The target is cytosolic iron-sulfur assembly component 2A, an animal protein with this sequence: MERVSGLLSRTLNRVLWLSGLFERGAARQPRIMEEKALEVYDLIRTIRDPEKPNTLEELEVVSESCVEVQEINEEDYLVIIRFTPTVPHCSLATLIGLCLRVKLQRCLPFKHKLEIYISEGTHSTEEDINKQINDKERVAAAMENPNLREIVEQCVLEPD

The starting design is a 75-residue minibinder: GHEDSDDDEEERERRRKREEEVMEFLLDLAKDFKKSIEGMKGESSPWARRMLKAFEAFAEDMEERYKRRKKELRQ

Modelled complex:
Amino acid sequence: MERVSGLLSRTLNRVLWLSGLFERGAARQPRIMEEKALEVYDLIRTIRDPEKPNTLEELEVVSESCVEVQEINEEDYLVIIRFTPTVPHCSLATLIGLCLRVKLQRCLPFKHKLEIYISEGTHSTEEDINKQINDKERVAAAMENPNLREIVEQCVLEPD
Amino acid sequence: GHEDSDDDEEERERRRKREEEVMEFLLDLAKDFKKSIEGMKGESSPWARRMLKAFEAFAEDMEERYKRRKKELRQ
């Protein structure tokens, strides 16, 4: 009993990593998800608002708490984003959703599925917007339109 | 034969329905952008002027596509 403990104390890091015991302790999984959520947030916080000369972070459209990452399978993740437009019925909420999706599809370094929602409102307009920004066919069609694509490209371009 | 014709017709109908849904989605976006254009015309920042120009281009393009589609349906 104590011999095994003594050996592990001398080679602890290597044995724990190799044996997988550390992963079964589950402490790493929550930390890994937090790190991935910060990666996601770091990408979206600099997206520019279509109407204002500010980023989504500066306008509080997004914050660190808006991003959740869950593991679906080994190295396959679900990313959930809830953002708050500056006005609940902003005509550009769909455009912000498109920008979020495009930026992450291009820049996020891990395989993911993406769900994007606008935060709480009072009417079916929010439900319709959430449907649109989560519909991959509509997103692809939007990005095939050269005029709409130009708008999105300007917003997701990294600021100088 | 018939089986080939039925499959072709289903595929054409599916494509037409998808094209209609995409057109409606883009037209709805253009309507929203027309509202945003009205709110942005007072902005003086270079960013706002660039985005206003882009919104106007999208809205005009969608208006032209709508008129073209309407003309085709009459024929």

The binder lays two helices across a site with a hydrophobic center, formed by the target's L92, T94, L95, L148 and I151. From binder helix 1, F25, L29 and F33 face this surface, and F25 also reaches the target's Q132 and R138. From helix 2, F55 and F58 join them, while W47 lies between the target's R48–P53 loop and its Q154 and C155. Polar target residues such as E51, S91 and N145 line the rim.

Every structure and binding effect described here comes from prediction, so each is a plausible estimate and none is a measurement. Each mutant is built on the best design so far, the incumbent, and compared with it. Substitutions always refer to the binder.

The first mutant, E21→K, is a better predicted binder than the starting design. Position 21 sits on helix 1, and both side chains only graze the target's R138. Putting a positive charge near an arginine would not normally help, and although binder W47 now touches the target's K52, the contacts offer no clear explanation. K21 is carried forward.

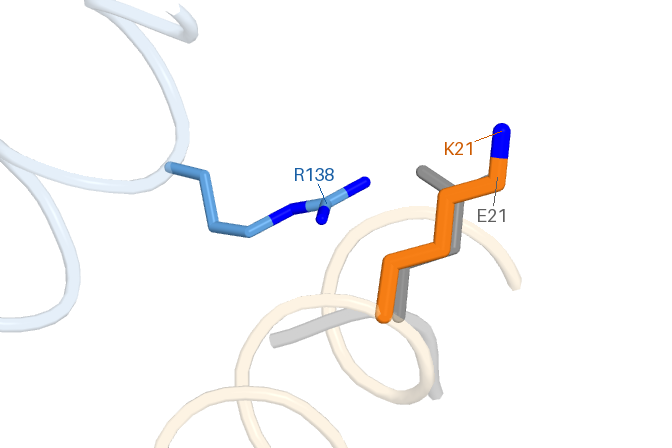
E21→K near the target's R138, with the old side chain in gray, the new one in orange and target residues in blue. Each close-up shows one of several predicted models, with close polar atoms joined by dashes; a bond that most other predictions lack is treated as absent in the text.

A54→L, on helix 2, is predicted to stabilize the complex. Alanine touches only the target's I151, whereas leucine also extends to E150. Elsewhere, binder F25 picks up the target's L98, and M51 loses I151. The larger side chain may cover more of the target helix, though the gain could also come from those other shifts. This mutant becomes the incumbent.

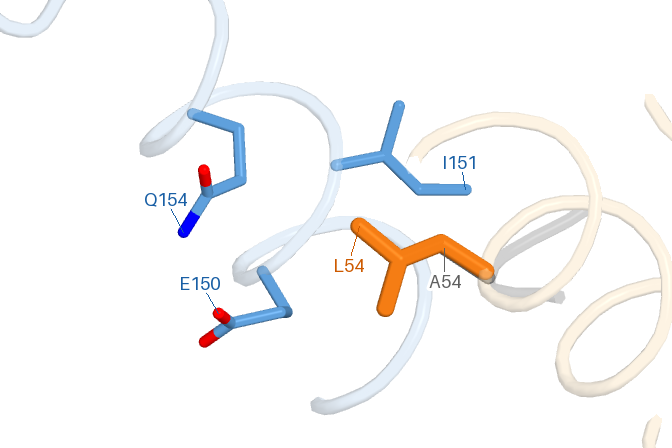
A54→L beside the target's E150, I151 and Q154.

D32→E is computed to be neutral. Aspartate on helix 1 rests against the target's S91, and the longer glutamate keeps that contact while adding a hydrogen bond to T94. A new hydrogen bond need not be a net gain, since both partners must give up bonds to water to form it. D32 stays.

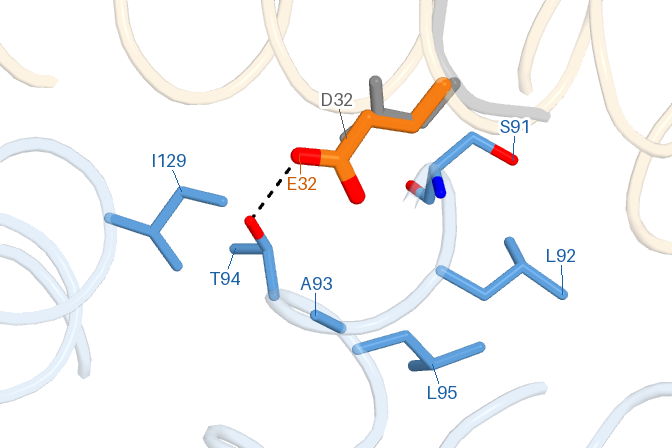
D32→E with the target's S91, L92, A93, T94, L95 and I129.

Together, L26→Q and D61→E are expected to help. On helix 1, glutamine lies against the target's A142 as leucine does, but also hydrogen bonds to its backbone. On helix 2, glutamate keeps aspartate's hydrogen bond to the target's N145 and adds one to N147. Binder F25 gains V139 as well. Both new side chains plausibly suit this polar edge, but neither is tested alone, so the credit cannot be divided. Both enter the incumbent.

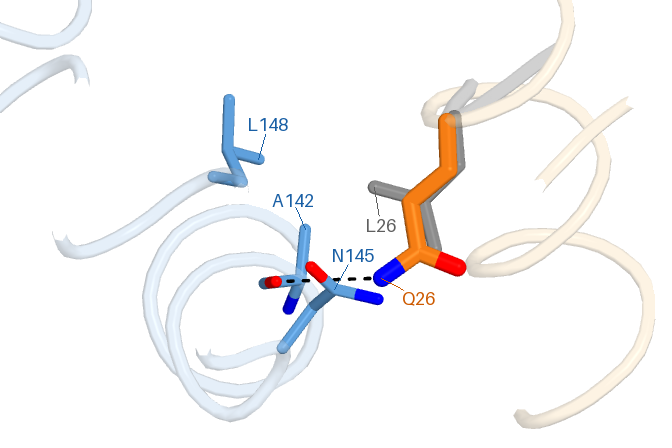
L26→Q with the target's A142, N145 and L148.

R18→F leaves predicted binding about where it is. Although R18, on helix 1, forms a salt bridge with the target's E137 in the starting design, it has no lasting contact in the incumbent. Phenylalanine settles against the target's E137, R138 and A141, while binder K21 loses touch with R138. This largely charged patch probably has little to offer an aromatic ring, and R18 is retained.

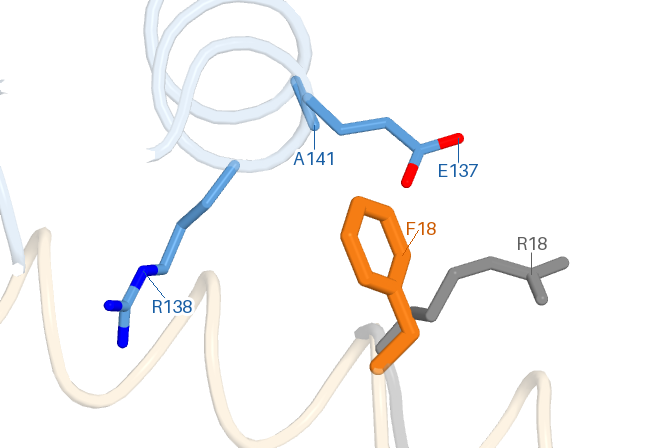
R18→F next to the target's E137, R138 and A141.

D32→E, now tried on the updated incumbent, is again predicted to make no real difference. Aspartate has a backbone hydrogen bond with the target's S91. Glutamate trades it for hydrogen bonds to T94, including its backbone, and touches S91 and L92. The exchange appears to be an even one, so D32 remains.

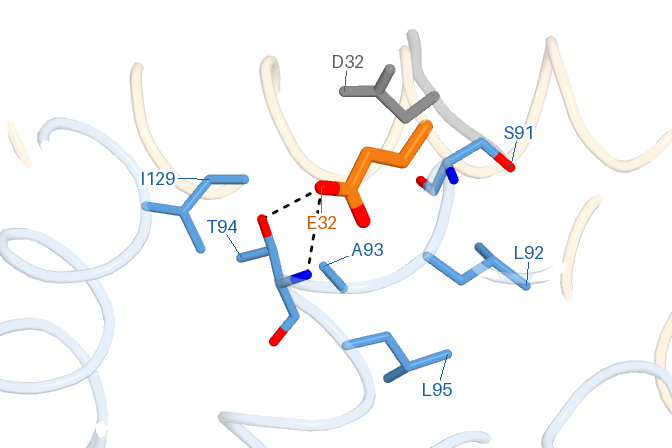
D32→E in the updated incumbent, among the target's S91, L92, A93, T94, L95 and I129.

The pair F25→K and L54→S is expected to hurt badly. The F25 ring nestles among the target's T94, L98, Q132, R138, V139 and A142, while lysine leaves that pocket to lie along E137, R138 and A141. At position 54, serine keeps the target's I151, loses E150 and hydrogen bonds to Q154. The vacated pocket is a likely cause, though this mutant cannot separate the two substitutions. Neither is kept.

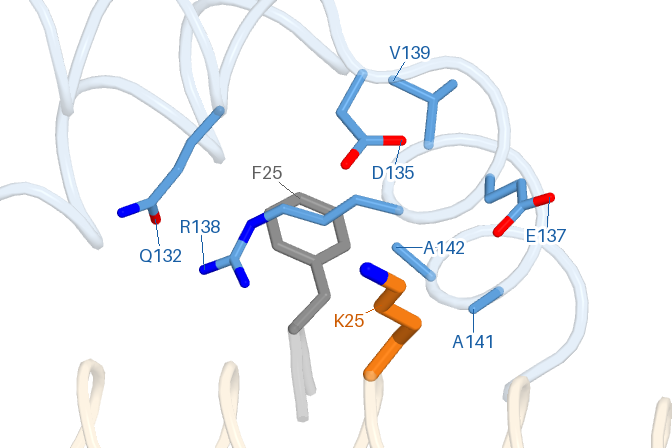
F25→K with the target's Q132, D135, E137, R138, V139, A141 and A142.

G39→R is computed to be neither favorable nor unfavorable. Glycine, on helix 1, makes no consistent contact, and arginine reaches out to form a salt bridge with the target's E51 and a hydrogen bond with S91. At the rim, competition from water and the cost of pinning down a flexible side chain may cancel the benefit. The incumbent is unchanged.

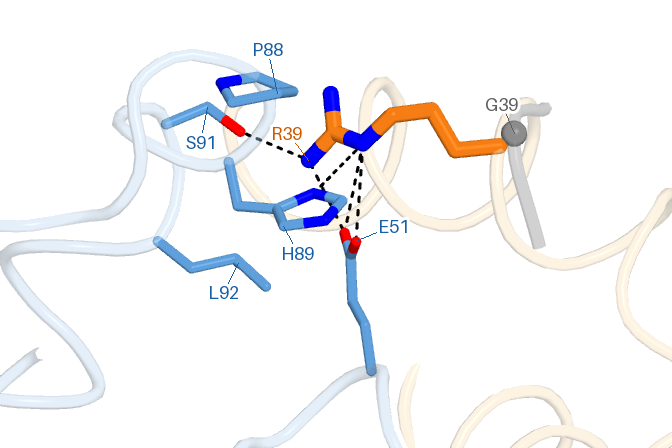
G39→R with the target's E51, P88, H89, S91 and L92.

The reversion L54→A gives about as good a predicted binder as the incumbent. Alanine gives up the target's E150 and keeps I151. This tempers the earlier gain from leucine: with Q26 and E61 present, its extra reach seems dispensable, and a substitution's value may depend on the rest of the design. With nothing gained, L54 stays.

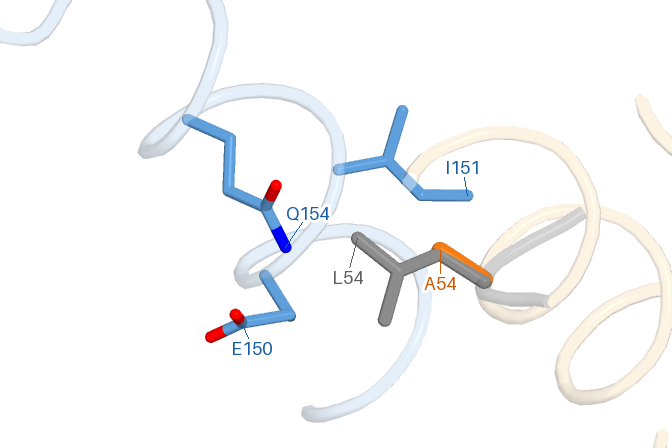
L54→A beside the target's E150, I151 and Q154.

L29→S is predicted to destabilize the complex severely. Leucine projects from helix 1 into the center of the site, against the target's T94, L98 and L148. With serine, the binder cannot be placed reliably, so there are no new contacts to interpret. A small polar residue presumably leaves this hydrophobic surface unfilled. The incumbent keeps L29.

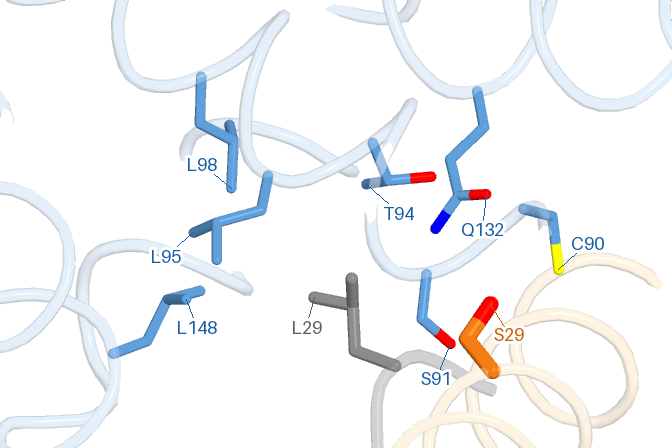
L29→S with the target's C90, S91, T94, L95, L98, Q132 and L148.

F55→L is expected to have little effect. Phenylalanine on helix 2 spans the target's L92, L95 and I151, and leucine retains only I151. Remaining hydrophobic may be enough here, perhaps because binder F33 also covers L95 and I151. F55 is left in place.

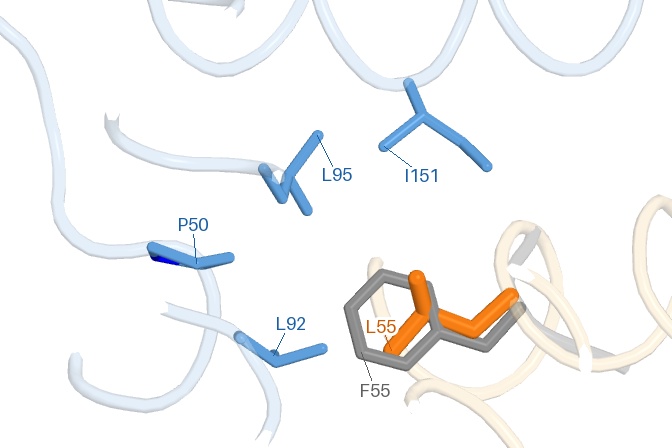
F55→L with the target's P50, L92, L95 and I151.

F25→D makes a far poorer predicted binder. Aspartate forms a salt bridge with the target's R138 but abandons the rest of the pocket, and binder V22 and Q26 both lose the target's A142. This time position 25 changes alone, showing that losing the ring to a charged residue can suffice for a large predicted drop. With both charges faring badly, the pocket appears to need nonpolar bulk. F25 stays.

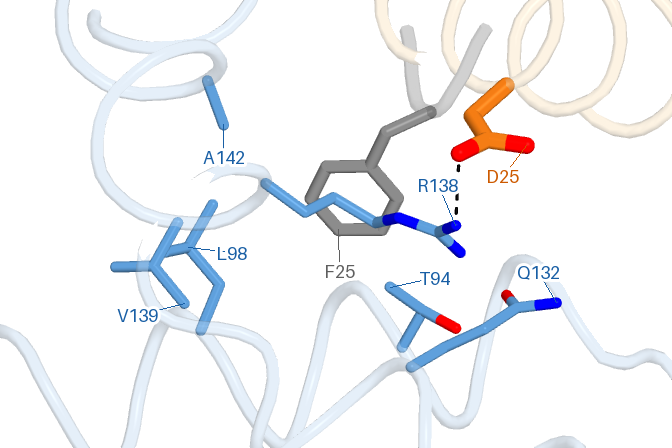
F25→D with the target's T94, L98, Q132, R138, V139 and A142.

With D32→S, predicted binding is essentially unchanged. Serine, like aspartate, touches the target's S91 and makes a hydrogen bond involving the backbone. Since aspartate, glutamate and serine perform alike, neither negative charge nor length seems essential here. The incumbent holds.

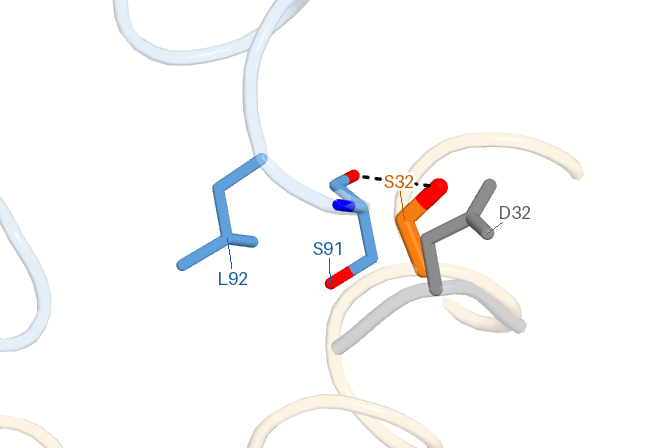
D32→S next to the target's S91 and L92.

R50→A is computed to be strongly unfavorable. Arginine on helix 2 hydrogen bonds to the target's Q154, and alanine has no stable contact. Helix 1 shifts too, with V22 losing the target's A142 and F25 losing L98. The arginine may help set the position of the whole binder, which would explain so large a cost. R50 is retained.

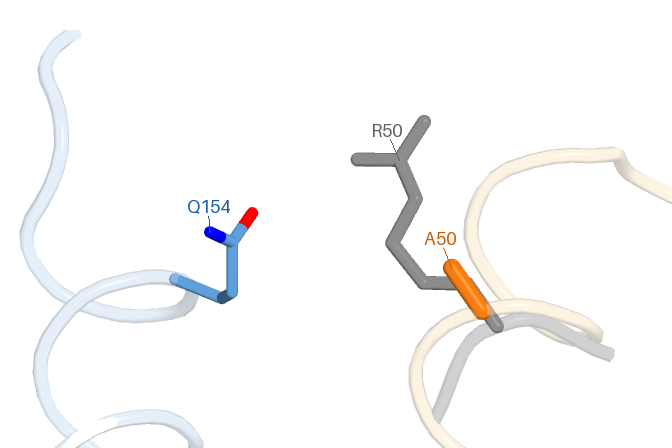
R50→A opposite the target's Q154.

E24→D combined with R50→K is predicted to leave the complex about as stable as before. Neither acidic residue at position 24, on helix 1, engages the target consistently. Lysine preserves the hydrogen bond to the target's Q154 and also rests against it. Set beside the alanine result, this suggests that position 50 needs a long hydrogen bond donor, though the role of its charge is not separated out. Neither substitution is adopted.

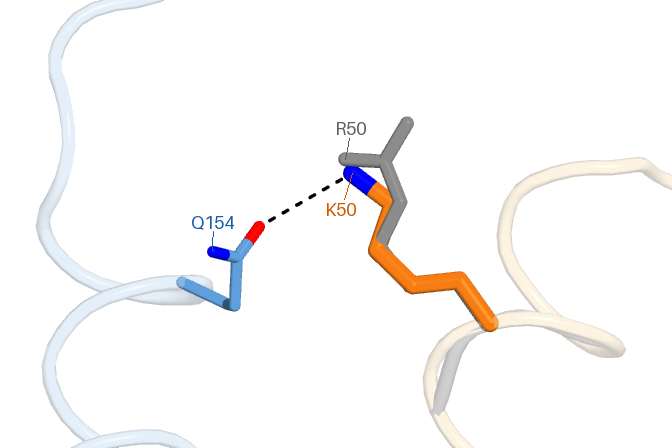
R50→K opposite the target's Q154.

L54→I is expected to hurt substantially. Isoleucine keeps leucine's contacts with the target's E150 and I151 and adds N147, while on helix 1, K21 loses the target's R138 and V22 loses A142. Because alanine is tolerated, too little packing at position 54 is an unlikely cause. Isoleucine branches close to the backbone, and that shape may fit the helix poorly or nudge the binder out of position. L54 stays.

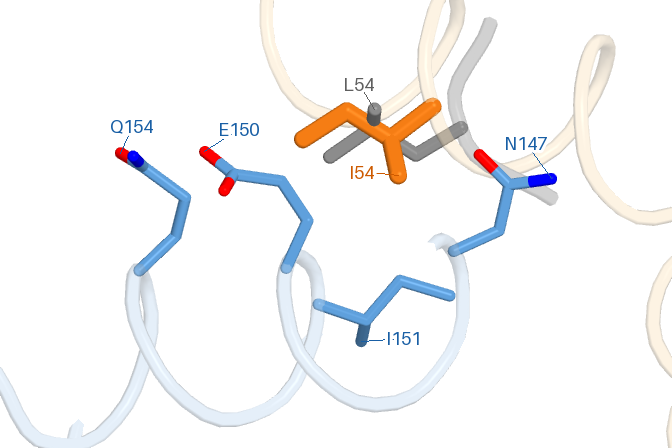
L54→I with the target's N147, E150, I151 and Q154.

The best design overall carries E21→K, L26→Q, A54→L and D61→E. It is a far better predicted binder than the starting design, and its interface is modelled with confidence: GHEDSDDDEEERERRRKREEKVMEFQLDLAKDFKKSIEGMKGESSPWARRMLKLFEAFAEEMEERYKRRKKELRQ

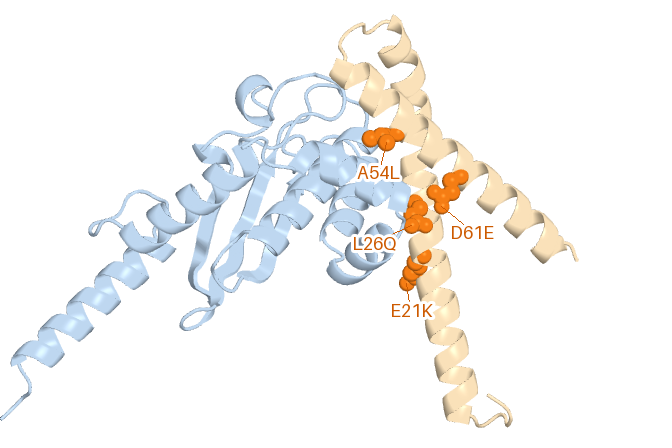
The whole final complex, with the target in pale blue, the binder in pale orange and the side chains that differ from the start as orange spheres.

For this target, the predictions favor a hydrophobic core on helix 1: an aromatic ring at binder position 25, in the pocket between the target's T94, L98, R138 and V139, and leucine at 29, against T94, L98 and L148. On helix 2, they favor arginine or lysine at 50, bonded to the target's Q154, leucine or alanine at 54, and a hydrophobic residue at 55, both next to I151. Binder F33, W47 and F58 also lie in the modelled interface, but their importance is untested.

Around the edge, the predictions favor Q26 and E61 as a pair, hydrogen bonding to the target's A142 backbone, N145 and N147, and they favor K21 for reasons that remain unclear. Positions 18, 32 and 39 tolerate the substitutions tried, with no expected reward for extra contacts. They argue against a charge at 25, a small polar residue at 29, alanine at 50 and isoleucine at 54.